# Binding a Helical Surface with Greasy Ridges and Scattered Charges

A helical surface that mixes leucine and isoleucine side chains with charged residues sets a binder two tasks at once. It must cover the greasy parts with well-fitting hydrophobic groups, and it must give the charged and polar groups suitable partners. The target here, the DUF6922 domain-containing protein from the Parcubacteria group, presents such a surface, along with a short loop whose backbone is open to hydrogen bonding. The binder is a nanobody, a single antibody domain that makes its contacts mainly through three loops, CDR1, CDR2 and CDR3.

All structures and affinity changes described here are computed by a structure prediction model, and no experiment has tested them.

Target sequence: MKRKTMVSKKQLPEIFRPFLWWAKWGDLDVEVDKEDIIVSAVNEGSLSHWRWLIGMYGKDTIRKVLENRLASEFHPESRSLAKAIFSLSGFRHARESIH

Starting nanobody sequence: EVQLVESGGGLVQAGDSLRLSCTASGRISDDYLTAWFRQAPGKEREFVSVIVPFLGYTDYADSVRGRFSISADSAKNTVYLQMNSLKPEDTAVYYCAVSTRVSLFGGLKPSEVDHWGQGTQVTVSS

Residues are numbered sequentially along each chain. In the starting design, CDR1 sets Asp30 and Asp31 beside target Arg51, and Leu33 against target Leu47. CDR2 covers target Leu47, Leu81 and Ile85, while CDR3 runs from target Ser46 to Glu77. Each variant below is compared with the incumbent, the best design so far.

## Leu55Trp

Replacing Leu55 with Trp in CDR2 is expected to reduce affinity greatly, so the incumbent stays. Leu55 rests against target Ile85 in the incumbent. With Trp55 the model finds no dependable placement for the binder, so no new contacts can be read. The likely problem is size: the large, rigid indole may not fit where a leucine does.

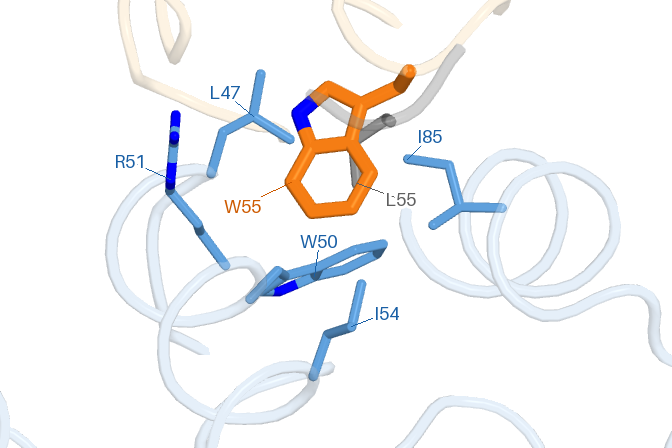
Leu55Trp, with the old side chain in gray, the new one in orange and target residues, including Leu47, Ile54 and Ile85, in blue. Here and below, any dashes link polar atoms that lie close in one sampled model; the description keeps to bonds found in a majority of the models.

## Phe54His and Val102Tyr

This variant pairs Phe54His in CDR2 with Val102Tyr in CDR3, and predicted affinity falls steeply. The incumbent is unchanged. Phe54 lies over target Leu47 and Arg51, and Val102 touches target Ser46, Leu47 and Trp50. The variant has no reliable predicted pose. Both mutations bring polarity to a largely hydrophobic area, which may be part of the trouble, but their effects cannot be separated.

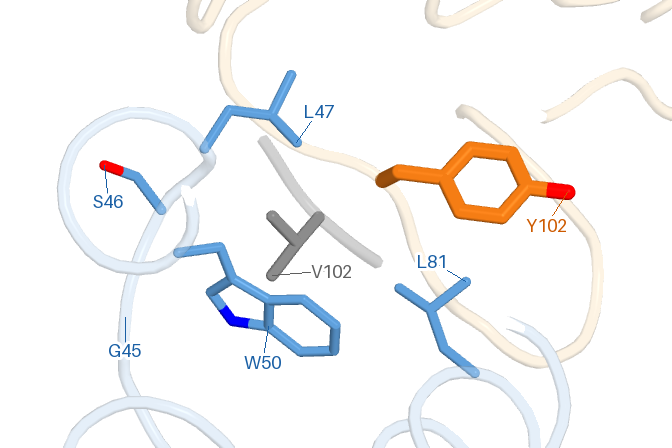
Val102Tyr laid onto the earlier design's pose, near target Ser46, Leu47, Trp50 and Leu81.

## Arg101Thr

With Arg101 changed to Thr in CDR3, predicted affinity rises, and the variant becomes the incumbent. Neither side chain does more than skirt target Leu47. Nearby, Val102 gains contact with target Leu81, while Phe105 loses its contact with target Ser80. These small shifts do not fully explain the gain. Removing a long, charged side chain from beside a leucine may contribute.

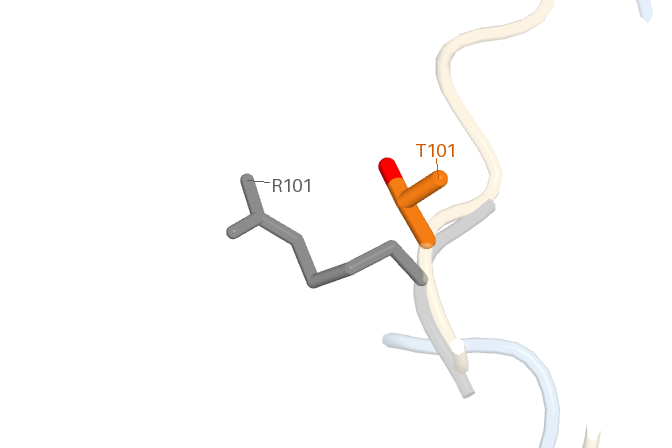
Arg101Thr in CDR3, where no target residue is close enough to be drawn.

## Leu33His, Thr100Ala and Leu104Phe

Together, Leu33His in CDR1 and Thr100Ala and Leu104Phe in CDR3 are expected to reduce affinity, and the incumbent is retained. Leu33 loses its firm contact with target Leu47 when it becomes His, and the backbone hydrogen bond between residue 100 and Leu47 disappears. Phe104 does reach both Leu47 and Leu81, and Phe105 touches Ser80 and Leu81. Against that, Tyr57 and Val102 both let go of Leu81, and Val102 also leaves Trp50. A polar His is probably a poorer partner for Leu47 than Leu is, though the three mutations share the result.

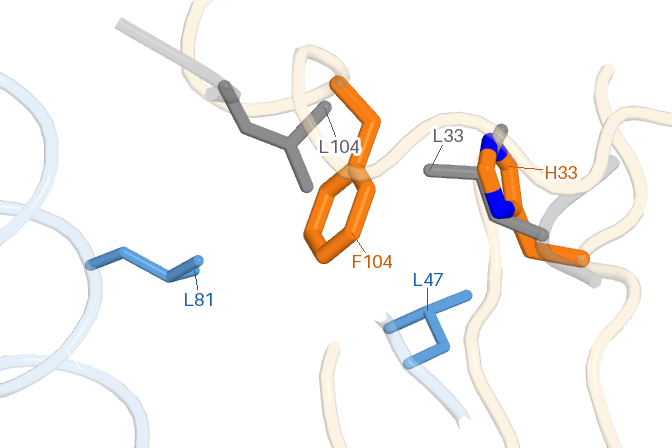
Leu33His and Leu104Phe beside target Leu47 and Leu81.

## Asp30Ser, Phe54Leu and Val102Ile

One mutation in each CDR, Asp30Ser, Phe54Leu and Val102Ile, gives a variant whose predicted affinity drops heavily. The incumbent holds. There, Asp30 lies against target Arg51, Phe54 covers Leu47 and Arg51, and Val102 touches Ser46, Leu47, Trp50 and Leu81. The model offers no trustworthy pose for the variant. Losing a negative charge beside Arg51 is one plausible cost, but nothing here isolates it.

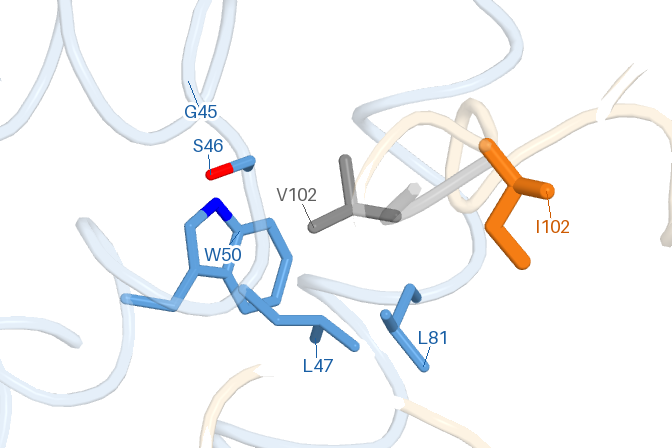
Val102Ile laid onto the earlier design's pose, near target Ser46, Leu47, Trp50 and Leu81.

## Leu33Gly, Leu55Gly and Ser103Asn

Combining Leu33Gly in CDR1, Leu55Gly in CDR2 and Ser103Asn in CDR3 is expected to cut affinity severely, leaving the incumbent in place. The two leucines contact target Leu47 and Ile85 respectively, and Ser103 sits against target Glu77. Once more the predicted placement is too uncertain to interpret. Glycine has no side chain with which to cover a hydrophobic surface, so the loss of both leucines probably matters, although Ser103Asn is also present.

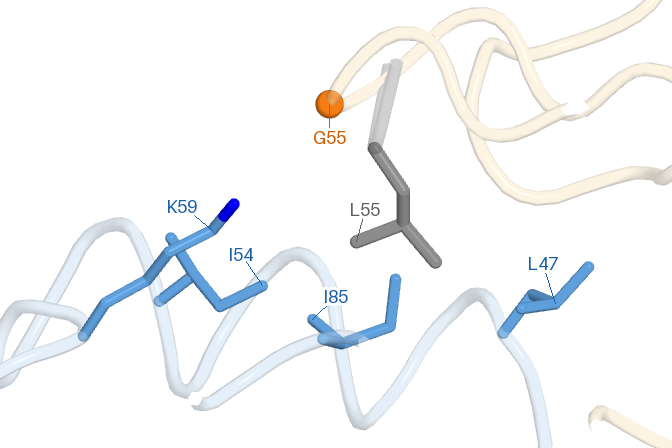
Leu55Gly laid onto the earlier design's pose, near target Leu47, Ile54, Lys59 and Ile85.

## Tyr57Ala

Tyr57Ala, a single mutation in CDR2, brings a large fall in predicted affinity; the incumbent remains. Tyr57 spans target Leu81 and Ile85, whereas Ala57 keeps only Ile85. The whole pose also shifts. Leu55 picks up Ile54 and a hydrogen bond from its backbone to Lys59, and a backbone bond forms between Leu104 and Gly45. In exchange, Val52 loses Leu47, Val102 loses Ser46, and the backbone bond between Thr100 and Leu47 breaks. Alanine is probably too small to replace the broad aromatic ring.

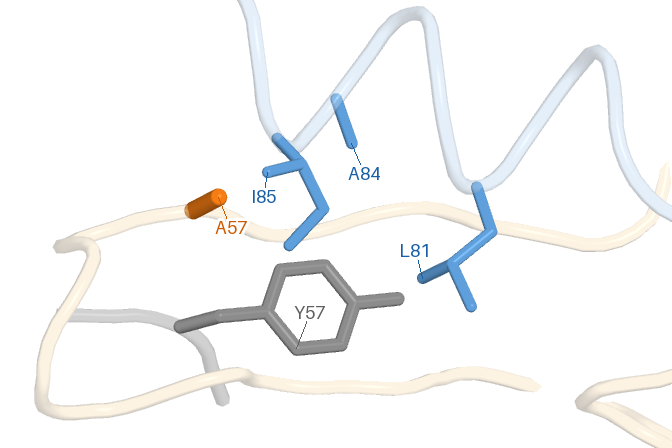
Tyr57Ala beside target Leu81, Ala84 and Ile85.

## Val102Ile and Phe105Trp

With Val102Ile and Phe105Trp together in CDR3, predicted affinity falls, and the incumbent stands. Val102 touches target Ser46, Leu47, Trp50 and Leu81; Ile102 merely grazes the first two. Trp105 gains contact with target Glu77, but the backbone bond between Thr100 and Leu47 is lost. The extra bulk at these two positions may disturb the loop, and the pair cannot be divided into separate effects.

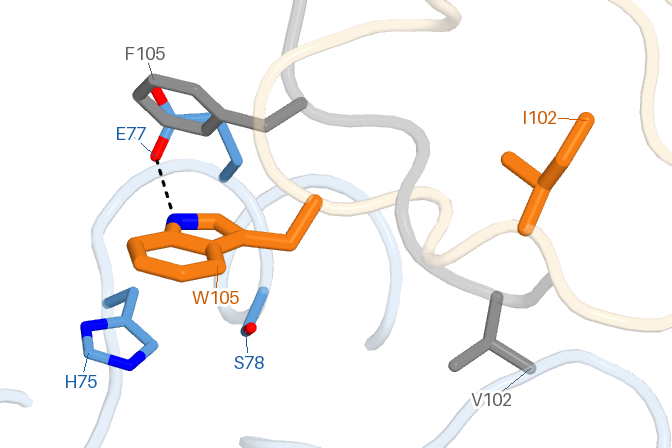
Val102Ile and Phe105Trp, with the old binder laid onto the new pose, near target His75, Glu77 and Ser78.

## Val52Ile

Changing Val52 to Ile in CDR2 is expected to enhance affinity, and this variant takes over as the incumbent. Val52 meets target Leu47 only. Ile52 keeps that contact and adds Leu81. The reason is probably simple: a slightly larger hydrophobic side chain covers more of a hydrophobic surface.

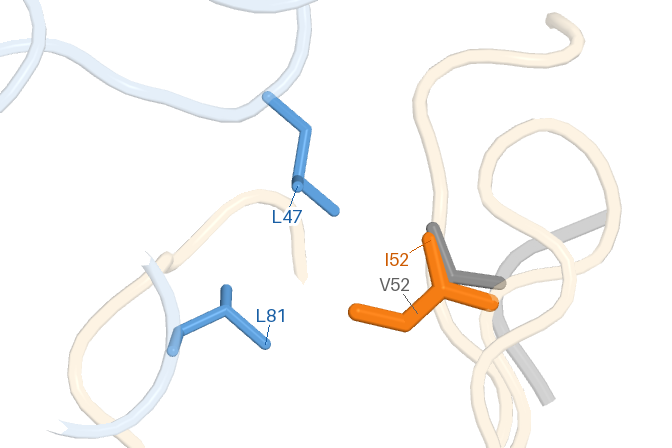
Val52Ile beside target Leu47 and Leu81.

## Tyr32Glu and Leu55Ile

Tyr32Glu in CDR1 and Leu55Ile in CDR2 together produce a steep drop in predicted affinity, so the incumbent is kept. Tyr32 only skims target Leu47, while Leu55 sits against Ile85. No dependable pose emerges for the variant. A negative charge near Leu47 is likely to be unwelcome, but the change in side-chain shape at position 55 could matter as much.

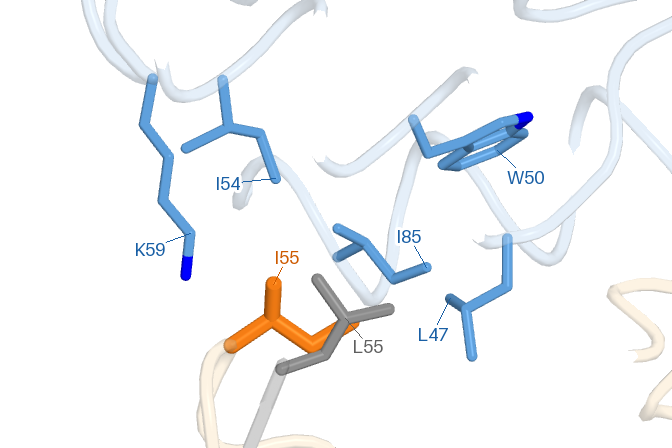
Leu55Ile, near target Leu47, Ile54, Lys59 and Ile85.

## Asp30Tyr, Thr100Leu and Val102Phe

This variant joins Asp30Tyr in CDR1 to Thr100Leu and Val102Phe in CDR3, and it is expected to reduce affinity strongly. The incumbent does not change. In it, Asp30 contacts target Arg51 and bonds to it through its backbone, Thr100 shares a backbone bond with Leu47, and Val102 fills the space among Ser46, Leu47, Trp50 and Leu81. The variant's placement cannot be predicted with confidence. All three new side chains are larger, so crowding is a reasonable suspicion, with no way to say where.

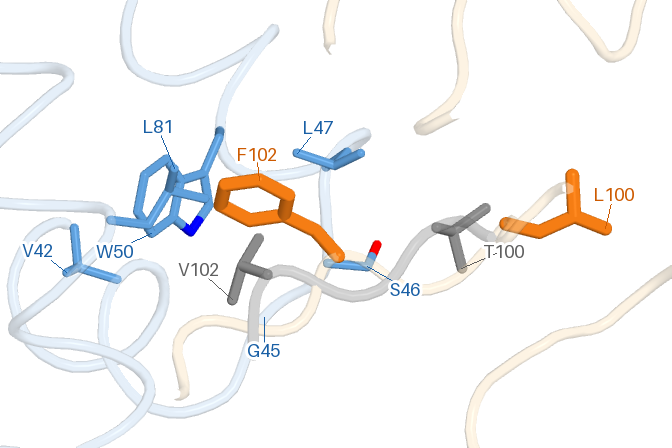
Thr100Leu and Val102Phe laid onto the earlier design's pose, near target Gly45, Leu47, Trp50 and Leu81.

## Val102Thr and Ser103Lys

For the neighboring CDR3 mutations Val102Thr and Ser103Lys, predicted affinity rises, and the variant becomes the incumbent. Thr102 retains Val102's contacts with target Ser46, Leu47, Trp50 and Leu81, and its side chain adds a hydrogen bond to the backbone of Gly45. Lys103 stays against Glu77, as Ser103 does. Thr is close to Val in size but can form hydrogen bonds, and Lys brings a positive charge to an acidic neighbor. Either or both may account for the gain.

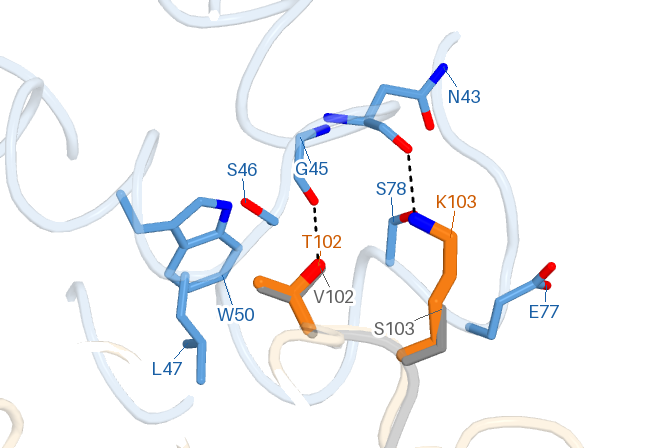
Val102Thr and Ser103Lys, near target Gly45, Ser46, Leu47, Trp50 and Glu77.

## Ile52Tyr

Ile52Tyr in CDR2 is expected to reduce affinity by a wide margin, and the incumbent stays. Ile52 bridges target Leu47 and Leu81; Tyr52 holds Leu47 but exchanges Leu81 for Arg51. Around it, Asp30 gains a salt bridge with Arg51 as Asp31 loses its own, and Asp31 forms new hydrogen bonds to Ser46 and the backbone of Ser48. Phe54 leaves Leu47, and Thr100 loses its backbone bond there. The added polar contacts do not offset the damage, perhaps because Tyr is too bulky for this hydrophobic spot.

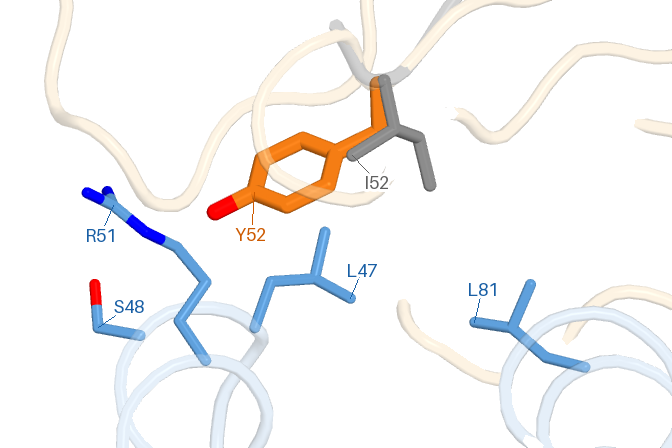
Ile52Tyr beside target Leu47, Ser48, Arg51 and Leu81.

## Tyr32Ile, Phe105Asp and Glu112Tyr

Tyr32Ile in CDR1, combined with Phe105Asp and Glu112Tyr in CDR3, lifts predicted affinity, and the variant becomes the incumbent. Ile32 stays at the margin of target Leu47, much as Tyr32 does. Phe105 rests against Glu77, while Asp105 turns to Ser80, touching it and forming a hydrogen bond. Glu112 has no lasting target contact, but Tyr112 both touches and hydrogen-bonds to Glu77, which also gains a salt bridge with the binder's Lys109. Better-matched polar partners probably help, but the credit belongs to the set.

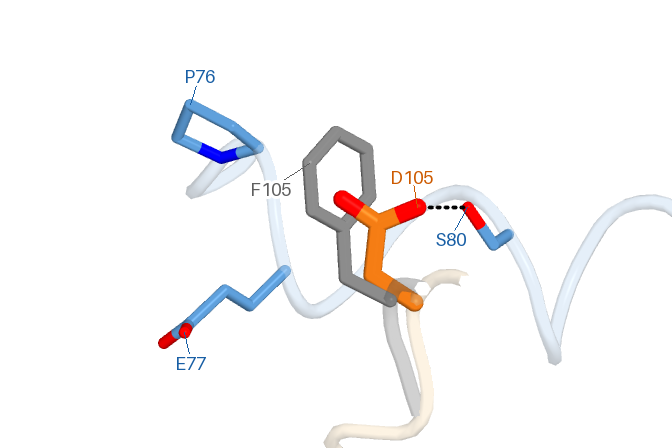
Phe105Asp beside target Pro76, Glu77 and Ser80.

## Ser29Gly and Asp30Val

Putting Ser29Gly and Asp30Val together in CDR1 causes a severe fall in predicted affinity, and the incumbent survives. Ser29 lies at the fringe of target Ser48, and Asp30 bonds to Arg51 through its backbone; Gly29 and Val30 keep no steady contact. Ile32 moves onto Leu47, but Asp31 loses Ser48, and Thr102 loses its bond to the backbone of Gly45. An uncharged Val is probably a poor substitute for Asp near a positively charged Arg, though Ser29Gly may also contribute.

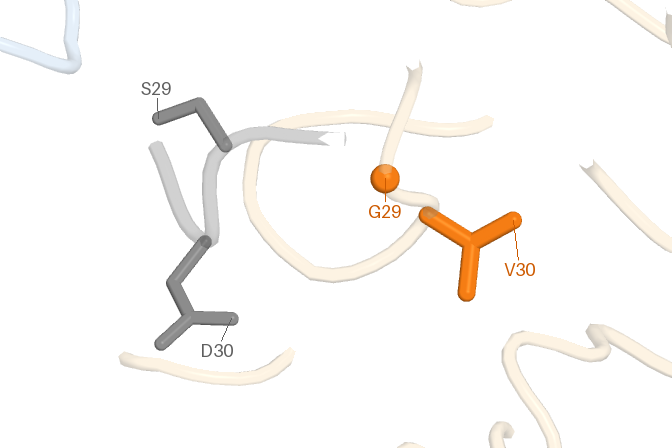
Ser29Gly and Asp30Val, with the old binder laid onto the new pose; no target residue is close enough to be drawn.

## Asp31Glu

Lengthening Asp31 to Glu in CDR1 leaves predicted affinity about the same, and the incumbent is retained. Asp31 touches target Leu47, Ser48 and Arg51, with a hydrogen bond to Ser48 and a salt bridge to Arg51. Glu31 still touches Ser48 and Arg51, but neither polar bond appears, nor does the Leu47 contact. The contacts alone would suggest a loss. The unchanged negative charge near Arg51 may soften it.

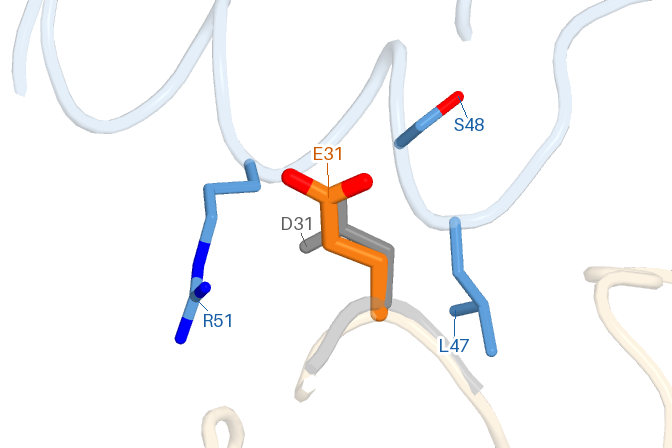
Asp31Glu beside target Leu47, Ser48 and Arg51.

## The final design

The best design is the variant that introduces Tyr32Ile, Phe105Asp and Glu112Tyr, built on Arg101Thr, Val52Ile, Val102Thr and Ser103Lys. Its predicted affinity is far above that of the starting nanobody, and its modelled interface is confident.

Final nanobody sequence: EVQLVESGGGLVQAGDSLRLSCTASGRISDDILTAWFRQAPGKEREFVSVIIPFLGYTDYADSVRGRFSISADSAKNTVYLQMNSLKPEDTAVYYCAVSTTTKLDGGLKPSYVDHWGQGTQVTVSS

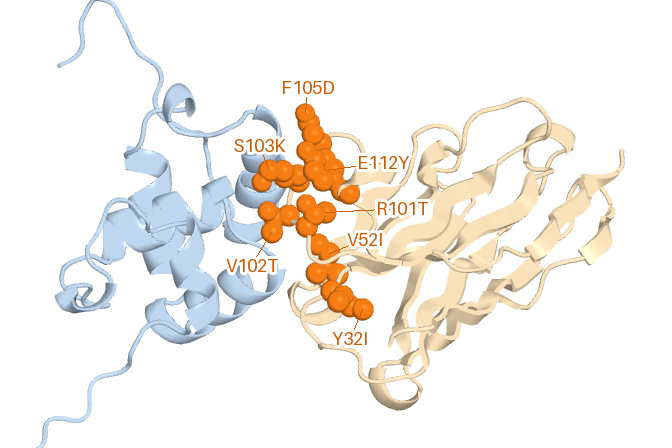
The whole final complex, with the target in pale blue, the binder in pale orange and the side chains that differ from the start as orange spheres.

## What this target wants from a binder

The predictions favor a closely fitted hydrophobic center over target Leu47, Leu81 and Ile85. The clearest evidence comes from CDR2, where single mutations support Ile at 52 over Val or Tyr, Leu at 55 over Trp, and Tyr at 57 over Ala. Leu33 and Phe54 also look worth keeping, but their replacements were tested only in company.

Near target Arg51, the predictions favor acidic residues in CDR1. Every variant that replaces Asp30 fares much worse, always with other mutations present, while position 31 tolerates either Asp or Glu.

In CDR3, position 102 seems to want a compact side chain that can also hydrogen-bond. Thr appears in a favorable pair, while Tyr, Ile and Phe appear only in unfavorable combinations. Thr is favored over Arg at 101. Toward target Glu77 and Ser80, the favored arrangement is Lys103, Asp105, Lys109 and Tyr112, though the separate worth of each remains open.

What to avoid, on these predictions, is extra bulk at positions 52 and 55 beyond what fits, the loss of the aromatic ring at 57, and, more tentatively, the removal of the acidic residue at 30.